The target is the NIF system FeS cluster assembly NifU C-terminal domain-containing protein from a Thermoprotei archaeon.

Target sequence: MRPNNCKASYGDRYEKNRASPNIMDALREKIERAIDIYNRYRAPEAIASLISIDNKKVIIKFKGPFCVGCGISDWIEDFKYVLLEEFGMDTEIMELKEVRNEDSRWIIAIFKLLNP

Starting nanobody, numbered sequentially along its chain: QVQLVETGGGLVQPGGSLKLSCAASGSISSFDVVGWYRQAPGKQRELVATMNSDGGINSEDSVKGRFTISRDNAKNTVYLQMNSLKPEDTAVYYCNAIDLSDDAQEYWGQGTQVTVSS

Structure prediction before any mutation:
């Protein structure tokens, strides 16, 4: 019996910080559930959707009337708190950018994963 | 101004394959996210697959295992390999790119029609 190497061992064995399909599927599922929770309580004022994800960061789009009001950062911080409180995912907001389209009012936020 | 031009759409039988291409007038390596969306008649445009600059991929559950996004930076082209096509994949497919380097910008192509029908 091989000690615990029934697959190719180089770089594949237990790469917690690399994007393997099973780890990324679990991470994506948590993010999708966080989005569902956020949207349940914040829509239609702010609606979150997943743009992209890797093992270092998550990029989320936020749409809605909140984009023209006060406290835009608070609406984005609410998503950070959903991730932390519901899933134990600590994050840092790296960027918060308004998209440059006259027909669109949304914010793109990049959340750095602190405890993947 | 960035231009995105899709090619490779067409009519294909169920179970068939197509490969979509999206040629960009600028360097695709400079975009924070590139991707493919689709819109079926009477439906809202939906995300199909995206790829960020670090290679992270997000794909809609209904296309996982069947569609693969990729890119060729030397050719400034983003691809969508579509396998095991089903009638419900019938839609106009759009290339999308997001640039967050200065003022945020989102770019869309004109779309290419994919029809899956016997």
């Amino acid at each position: 019996m091989r000690p615990n190497n029934c697959k190719a061992s180089y770089g594949d064995r237990y790469e917690k910080n690399r994007a393997s399909p099973n780890i990324m599927d679990a991470l994506r599922e948590k993010i999708e559930r966080a989005i569902d929770i956020y949207n349940r309580y914040r829509a239609p004022e702010a609606i979150a959707s997943l743009i992209s994800i890797d093992n270092k960061k998550v990029i989320i789009k936020f749409k809605g009337p909140f984009c023209v009001g006060c406290g835009i950062s608070d609406w984005i911080e609410d998503f950070k708190y959903v991730l932390l409180e519901e899933f134990g995912m600590d994050t840092e907001i790296m960027e918060l950018k308004e998209v440059r389209n006259e027909d669109s009012r949304w914010i793109i936020a990049i959340f750095k994963l602190l405890n993947p | 101004q960035v231009q995105l031009v899709e090619t490779g759409g067409g009519l294909v039988q169920p179970g068939g394959s197509l490969k979509l291409s999206c040629a960009a007038s600028g360097s695709i390596s400079s975009f924070d996210v590139v991707g493919w969306y689709r819109q079926a008649p009477g439906k809202q445009r939906e995300l199909v697959a995206t790829m960020n600059s670090d290679g992270g991929i997000n794909s809609e559950d209904s296309v996982k295992g069947r569609f693969t996004i990729s890119r060729d930076n030397a050719k400034n082209t983003v691809y969508l390999q579509m396998n095991s096509l089903k009638p419900e994949d019938t839609a106009v497919y759009y290339c999308n790119a997001i640039d967050l380097s200065d003022d945020a910008q989102e770019y869309w192509g004109q779309g290419t029609q994919v029809t899956v029908s016997s």

Every structure and binding outcome here comes from computation, not from experiment.

## Design 1: CDR2

The nanobody takes four substitutions: aspartate 54 to threonine, isoleucine 57 to threonine, asparagine 58 to aspartate and serine 59 to glycine. It ranks far worse than the start, which remains the working design. Originally, binder Asp54 forms a salt bridge with target Lys57, while Asn58 and the Ser59 backbone hydrogen-bond to target Arg28. The variant cannot be placed reliably, so which contacts survive is unknown.

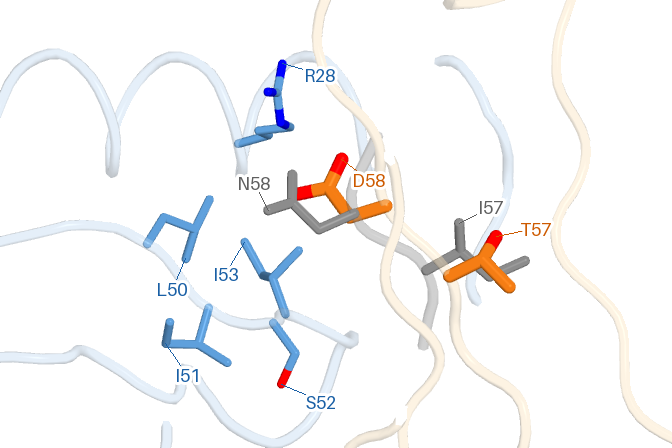
Asparagine 58 to aspartate and isoleucine 57 to threonine are overlaid on the earlier pose, with old side chains gray, new ones orange and target residues, including Arg28 and Ile53, blue. Each close-up shows one of several predicted models, with close polar atoms joined by dashes; only those that persist from model to model count as bonds in the text.

## Design 2: CDR2 and CDR3

Changing threonine 50 to isoleucine, isoleucine 57 to serine, aspartate 102 to threonine and alanine 104 to proline makes predicted binding far worse. In the working design, Thr50 hydrogen-bonds to the backbone of target Ile51, and Asp102 and Ala104 contact target Lys97. Isoleucine lacks threonine's hydroxyl, which may matter, but there is no dependable model of the new complex.

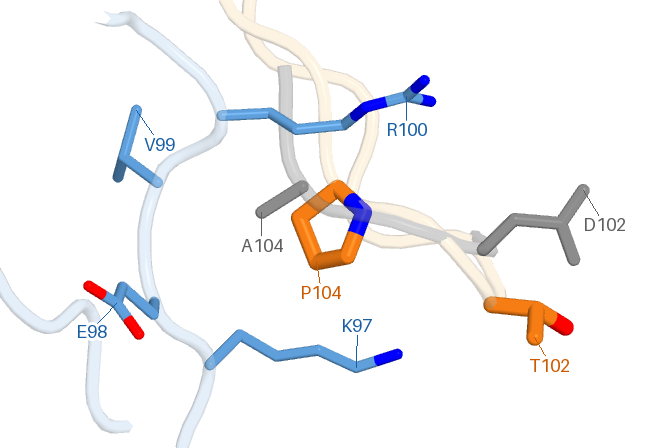
Alanine 104 to proline and aspartate 102 to threonine are overlaid on the earlier pose beside target Lys97 to Arg100.

## Design 3: Positions 52, 56, 98 and 104

This design combines asparagine 52 to alanine, glycine 56 to aspartate, isoleucine 98 to leucine and alanine 104 to proline, and ranks far worse. Alanine cannot reproduce the hydrogen bond from binder Asn52 to target Asp54, and the new Asp56 might repel that same acid. Both explanations are tentative because the variant's placement is uncertain.

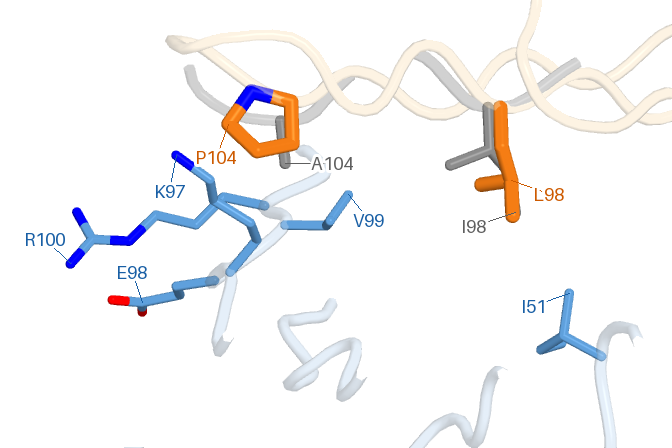
Alanine 104 to proline and isoleucine 98 to leucine appear with target Ile51 and Lys97 to Arg100.

## Design 4: Position 105

With glutamine 105 changed to tyrosine in CDR3, the nanobody is predicted to bind better. The glutamine has no stable partner, whereas the tyrosine lies against target Arg100 and Asn101 and hydrogen-bonds to the Glu102 backbone. A broad ring with a polar tip seems to suit this site.

Elsewhere, binder Ile98 gains contact with target Ile51 and Trp106, and binder Glu106 pairs backbones with target Arg100, although the binder's Leu100 and Asp102 each give up a contact. This becomes the working design.

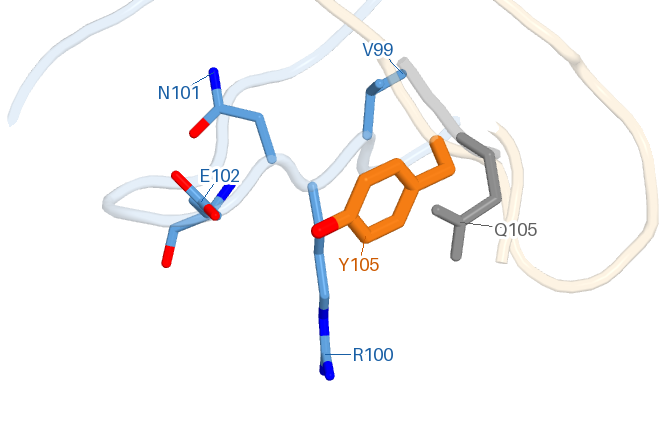
Glutamine 105 to tyrosine is shown beside target Val99 to Glu102.

## Design 5: Position 56

The CDR2 substitution glycine 56 to alanine ranks worse. Glycine only brushes target Ser52, Ile53 and Asp54, while alanine rests against Asp54. The added contact does not explain the decline.

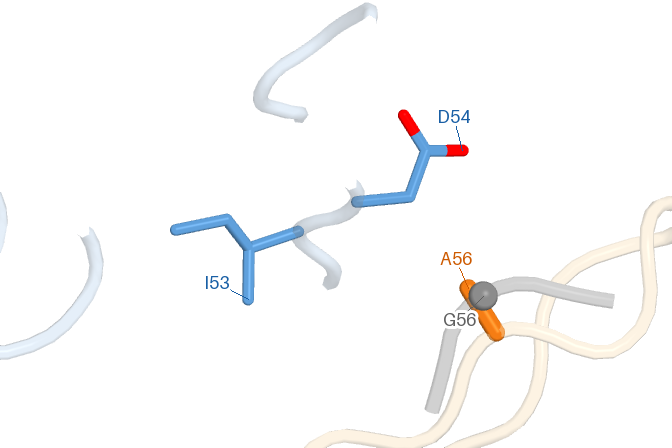
Glycine 56 to alanine is shown near target Ile53 and Asp54.

## Design 6: Position 58

Changing asparagine 58 to threonine in CDR2 gives a better-ranked design. Asparagine hydrogen-bonds to target Arg28 and touches Leu50 and Ile53. Threonine stays against Ile53 and bonds to its backbone, suggesting that a short hydroxyl side chain fits this strand well. Binder Ala104 also gains contact with target Lys97, while binder Asp61 loses its salt bridge to Arg28. Thr58 joins Tyr105 in the working design.

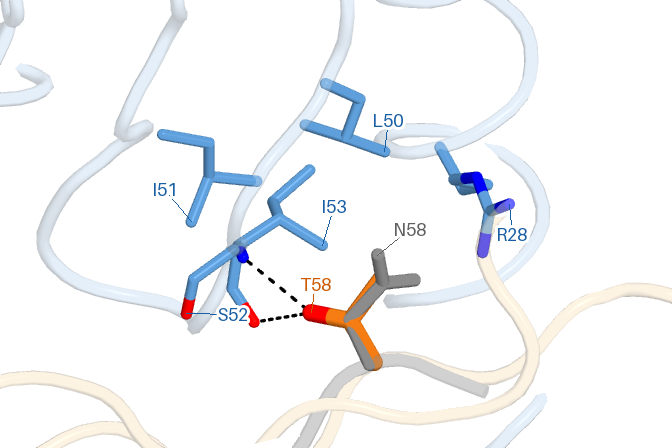
Asparagine 58 to threonine appears with target Arg28 and Leu50 to Ile53.

## Design 7: Positions 58, 98, 104 and 105

Together, threonine 58 to asparagine, isoleucine 98 to leucine, alanine 104 to proline and tyrosine 105 to glutamine rank far worse. The old contacts with target Arg28 return, but Leu98 and Gln105 scarcely reach the target. Proline, which has no amide hydrogen, loses alanine's backbone bond to target Arg100, and the backbone bonds of binder Leu100 and Glu106 also disappear. A loosened CDR3 probably contributes.

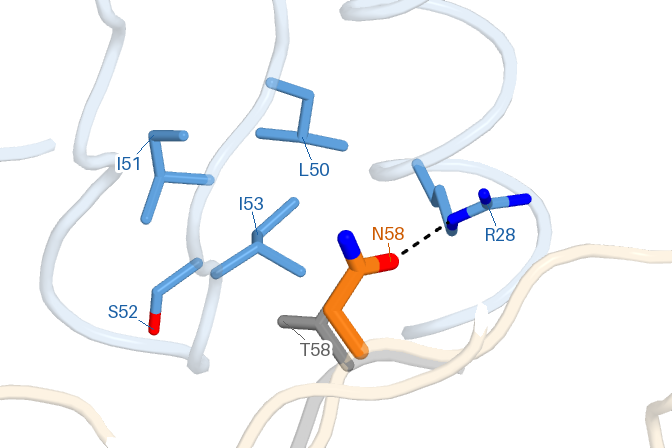
Threonine 58 to asparagine appears with target Arg28 and Leu50 to Ile53.

## Design 8: All three CDRs

Here the substitutions are valine 33 to tyrosine, glycine 55 to valine, threonine 58 to valine and glutamate 106 to arginine. Predicted binding is far worse, and no trustworthy arrangement emerges. Possible causes include crowding where Val33 meets target Ile51, removal of the Thr58 hydroxyl, and disruption of the bonds from Glu106 to target Asn101 and Trp106.

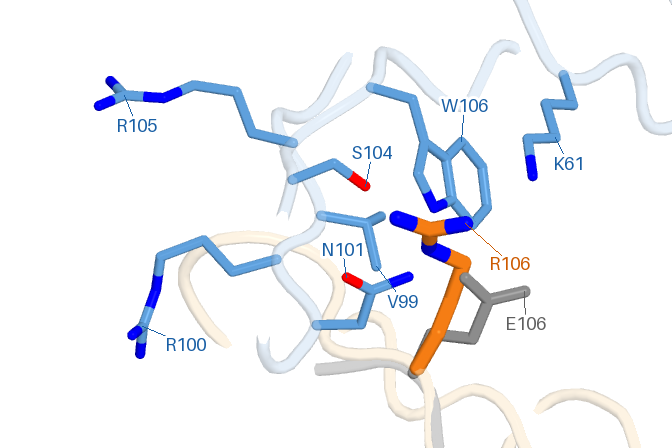
Glutamate 106 to arginine is overlaid on the earlier pose near target Lys61, Asn101 and Trp106.

## Design 9: Position 104

On its own, alanine 104 to leucine ranks far worse. This CDR3 alanine nestles against target Lys97 and Val99 and pairs backbones with Arg100. Leucine holds no lasting contact, and binder Ile98, Ser101 and Tyr105 lose interactions too. The larger side chain probably cannot fit where the loop runs close to the target strand.

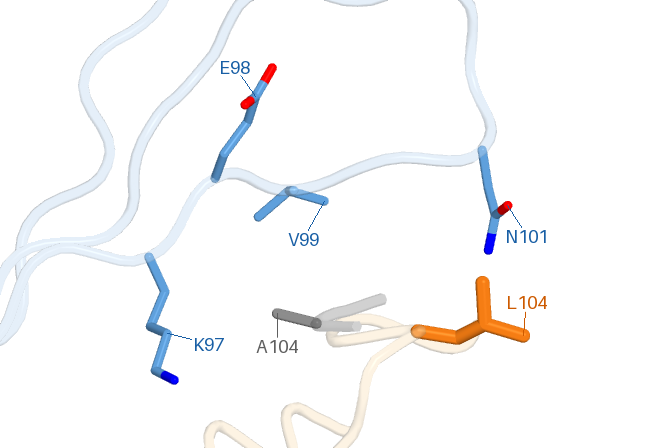
Alanine 104 to leucine is shown with target Lys97, Glu98, Val99 and Asn101.

## Design 10: Positions 54, 55, 57 and 105

A design carrying aspartate 54 to asparagine, glycine 55 to arginine, isoleucine 57 to phenylalanine and tyrosine 105 to phenylalanine is predicted to bind worse. Binder Asn54 replaces a like-charge approach to target Asp54 with a hydrogen bond, but forfeits the salt bridge to target Lys57. Arg55 and Phe57 add no firm contacts. Phe105 loses the bond to target Glu102 and most of the ring's packing, hinting that tyrosine's hydroxyl helps seat it.

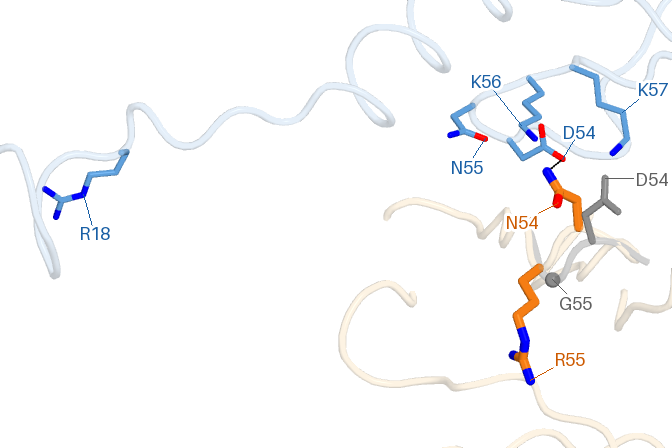
Aspartate 54 to asparagine and glycine 55 to arginine appear with target Arg18 and Asp54 to Lys57.

## Design 11: Position 33

In CDR1, valine 33 to isoleucine leaves the ranking about the same. Isoleucine keeps the hydrophobic contact with target Ile51 and extends to Ile59, without evident benefit. The working design keeps valine.

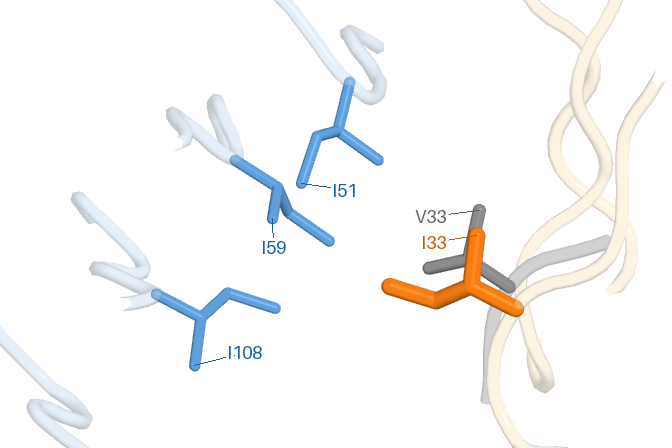
Valine 33 to isoleucine is shown among target Ile51, Ile59 and Ile108.

## Design 12: Position 57

Isoleucine 57 to methionine ranks roughly level with the working design and is not adopted. Either CDR2 side chain merely grazes target Ile53, which may explain the indifference.

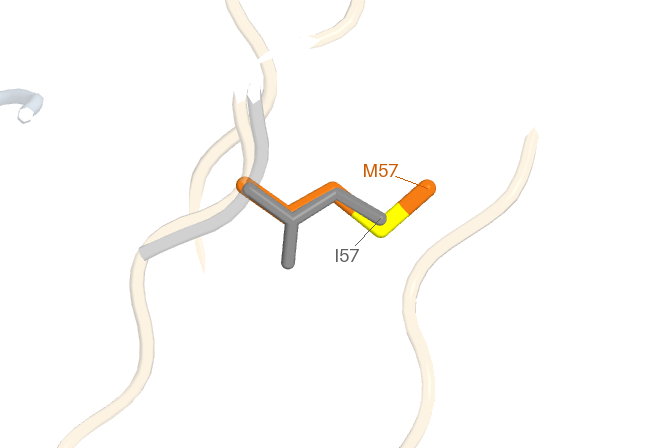
Isoleucine 57 to methionine is shown with no target residue close enough to draw.

## Design 13: Position 106

The nanobody is predicted to bind far worse after one CDR3 substitution, glutamate 106 to serine.

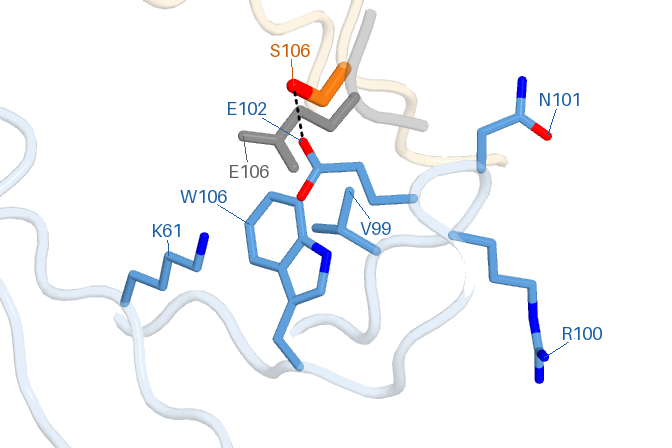
Glutamate 106 to serine appears with target Lys61, Arg100, Asn101 and Trp106.

## Design 14: Positions 56, 100, 103 and 105

Combining glycine 56 to leucine, leucine 100 to phenylalanine, aspartate 103 to glutamate and tyrosine 105 to tryptophan gives a far worse rank. Leu56 meets target Asp54 and Phe100 reaches target Ile59, while Glu103 finds no partner. Trp105 still lies against target Arg100 and Asn101 but lacks the bond to Glu102, and binder Asn52 loses its bonds to target Ser52 and Asp54. Added bulk apparently fails to offset the lost hydrogen bonds.

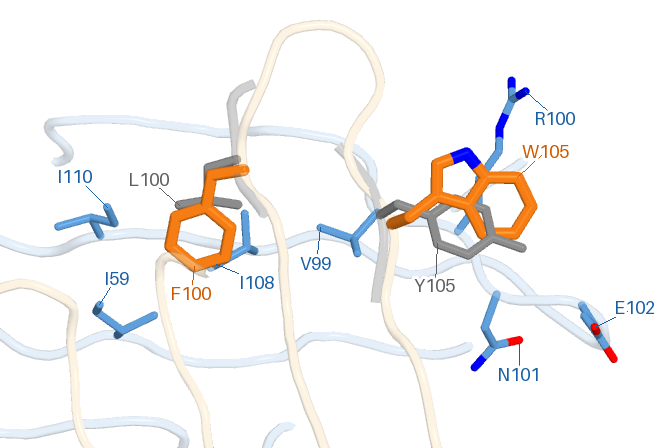
Leucine 100 to phenylalanine and tyrosine 105 to tryptophan appear with target Ile59, Val99 to Glu102, Ile108 and Ile110.

## Design 15: Position 100

Leucine 100 to tryptophan, in CDR3, is predicted to bind worse. Both residues touch target Ile108 and make a backbone hydrogen bond to Lys97, and tryptophan also covers Ile59 and Ile110. These broader contacts leave the decline unexplained.

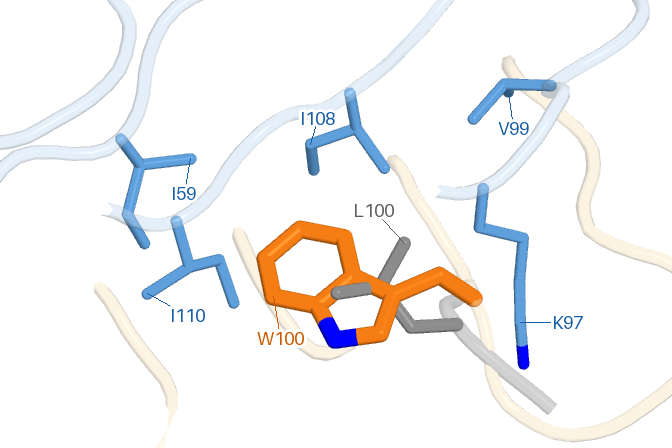
Leucine 100 to tryptophan is shown with target Ile59, Lys97, Ile108 and Ile110.

## Design 16: Positions 33, 52, 56 and 101

With valine 33 to isoleucine, asparagine 52 to threonine, glycine 56 to alanine and serine 101 to glycine, the design ranks better. Ile33 adds contact with target Ile59, Ala56 with target Asp54, and Thr58 with target Ser52. Gly101 preserves the backbone bond to target Lys97. However, Thr52 gives up asparagine's hydrogen bonds, and Ile98 leaves target Ile51.

Tested singly, Ile33 is neutral and Ala56 is unfavorable in an earlier background, so the gain may come from the other substitutions or from the combination. All four enter the working design.

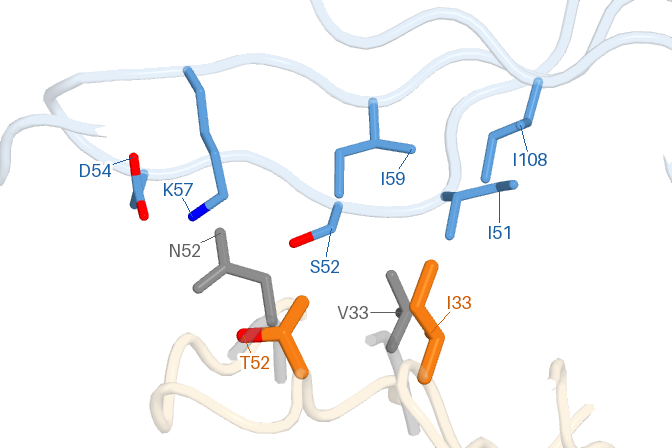
Valine 33 to isoleucine and asparagine 52 to threonine appear with target Ile51, Ser52, Asp54 and Ile59.

## Design 17: Position 106 again

Changing glutamate 106 to glycine makes predicted binding worse. Glutamate forms a salt bridge with target Lys61, hydrogen-bonds to Asn101 and Trp106, and rests against Trp106. Glycine retains only the backbone pairing with target Arg100. The serine of design 13 does the reverse, still touching Trp106 but losing all those hydrogen bonds, including the backbone one. Its larger decline suggests that both backbone and side chain matter, although the backgrounds differ.

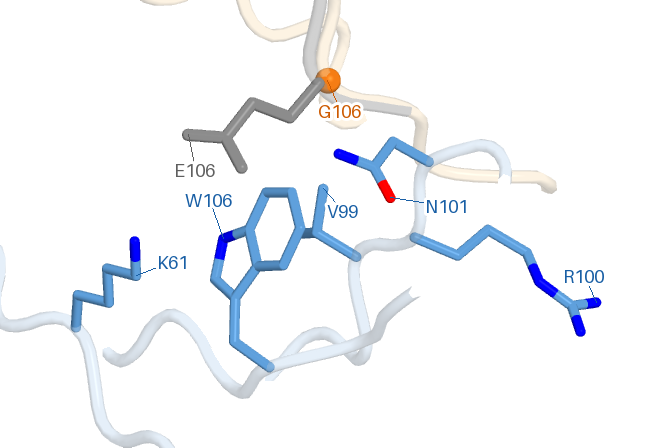
Glutamate 106 to glycine appears with target Lys61, Arg100, Asn101 and Trp106.

## What the predictions favor

Design 16 is the best overall, ranking far better than the start with a confidently modelled interface. It carries Ile33, Thr52, Ala56, Thr58, Gly101 and Tyr105.

Final sequence: QVQLVETGGGLVQPGGSLKLSCAASGSISSFDIVGWYRQAPGKQRELVATMTSDGAITSEDSVKGRFTISRDNAKNTVYLQMNSLKPEDTAVYYCNAIDLGDDAYEYWGQGTQVTVSS

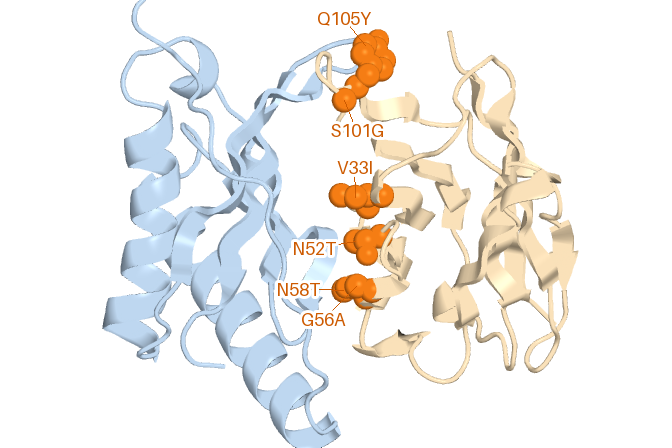
The final complex shows the target in pale blue and the binder in pale orange, with side chains that differ from the start as orange spheres.

The predictions favor a binder that hydrogen-bonds to the target's backbone along two stretches. At target Ile51 to Ile53, they favor short hydroxyl side chains at binder positions 50 and 58, supported by aliphatic residues at 33 and 47. At target Lys97 to Glu102, they favor a close-fitting CDR3 with leucine at 100, a small alanine at 104, tyrosine at 105 for its ring and hydroxyl, and glutamate at 106 for its polar network. Thr58 and Tyr105 are the gains isolated by single substitutions.

The predictions argue against leucine at 104, tryptophan at 100 and shortening Glu106. Proline at 104 and replacements for Tyr105 also accompany worse ranks, though always alongside other substitutions. Extra contact alone does not reliably improve predicted binding, and side chains that preserve or add hydrogen bonds to the target backbone appear the better choice.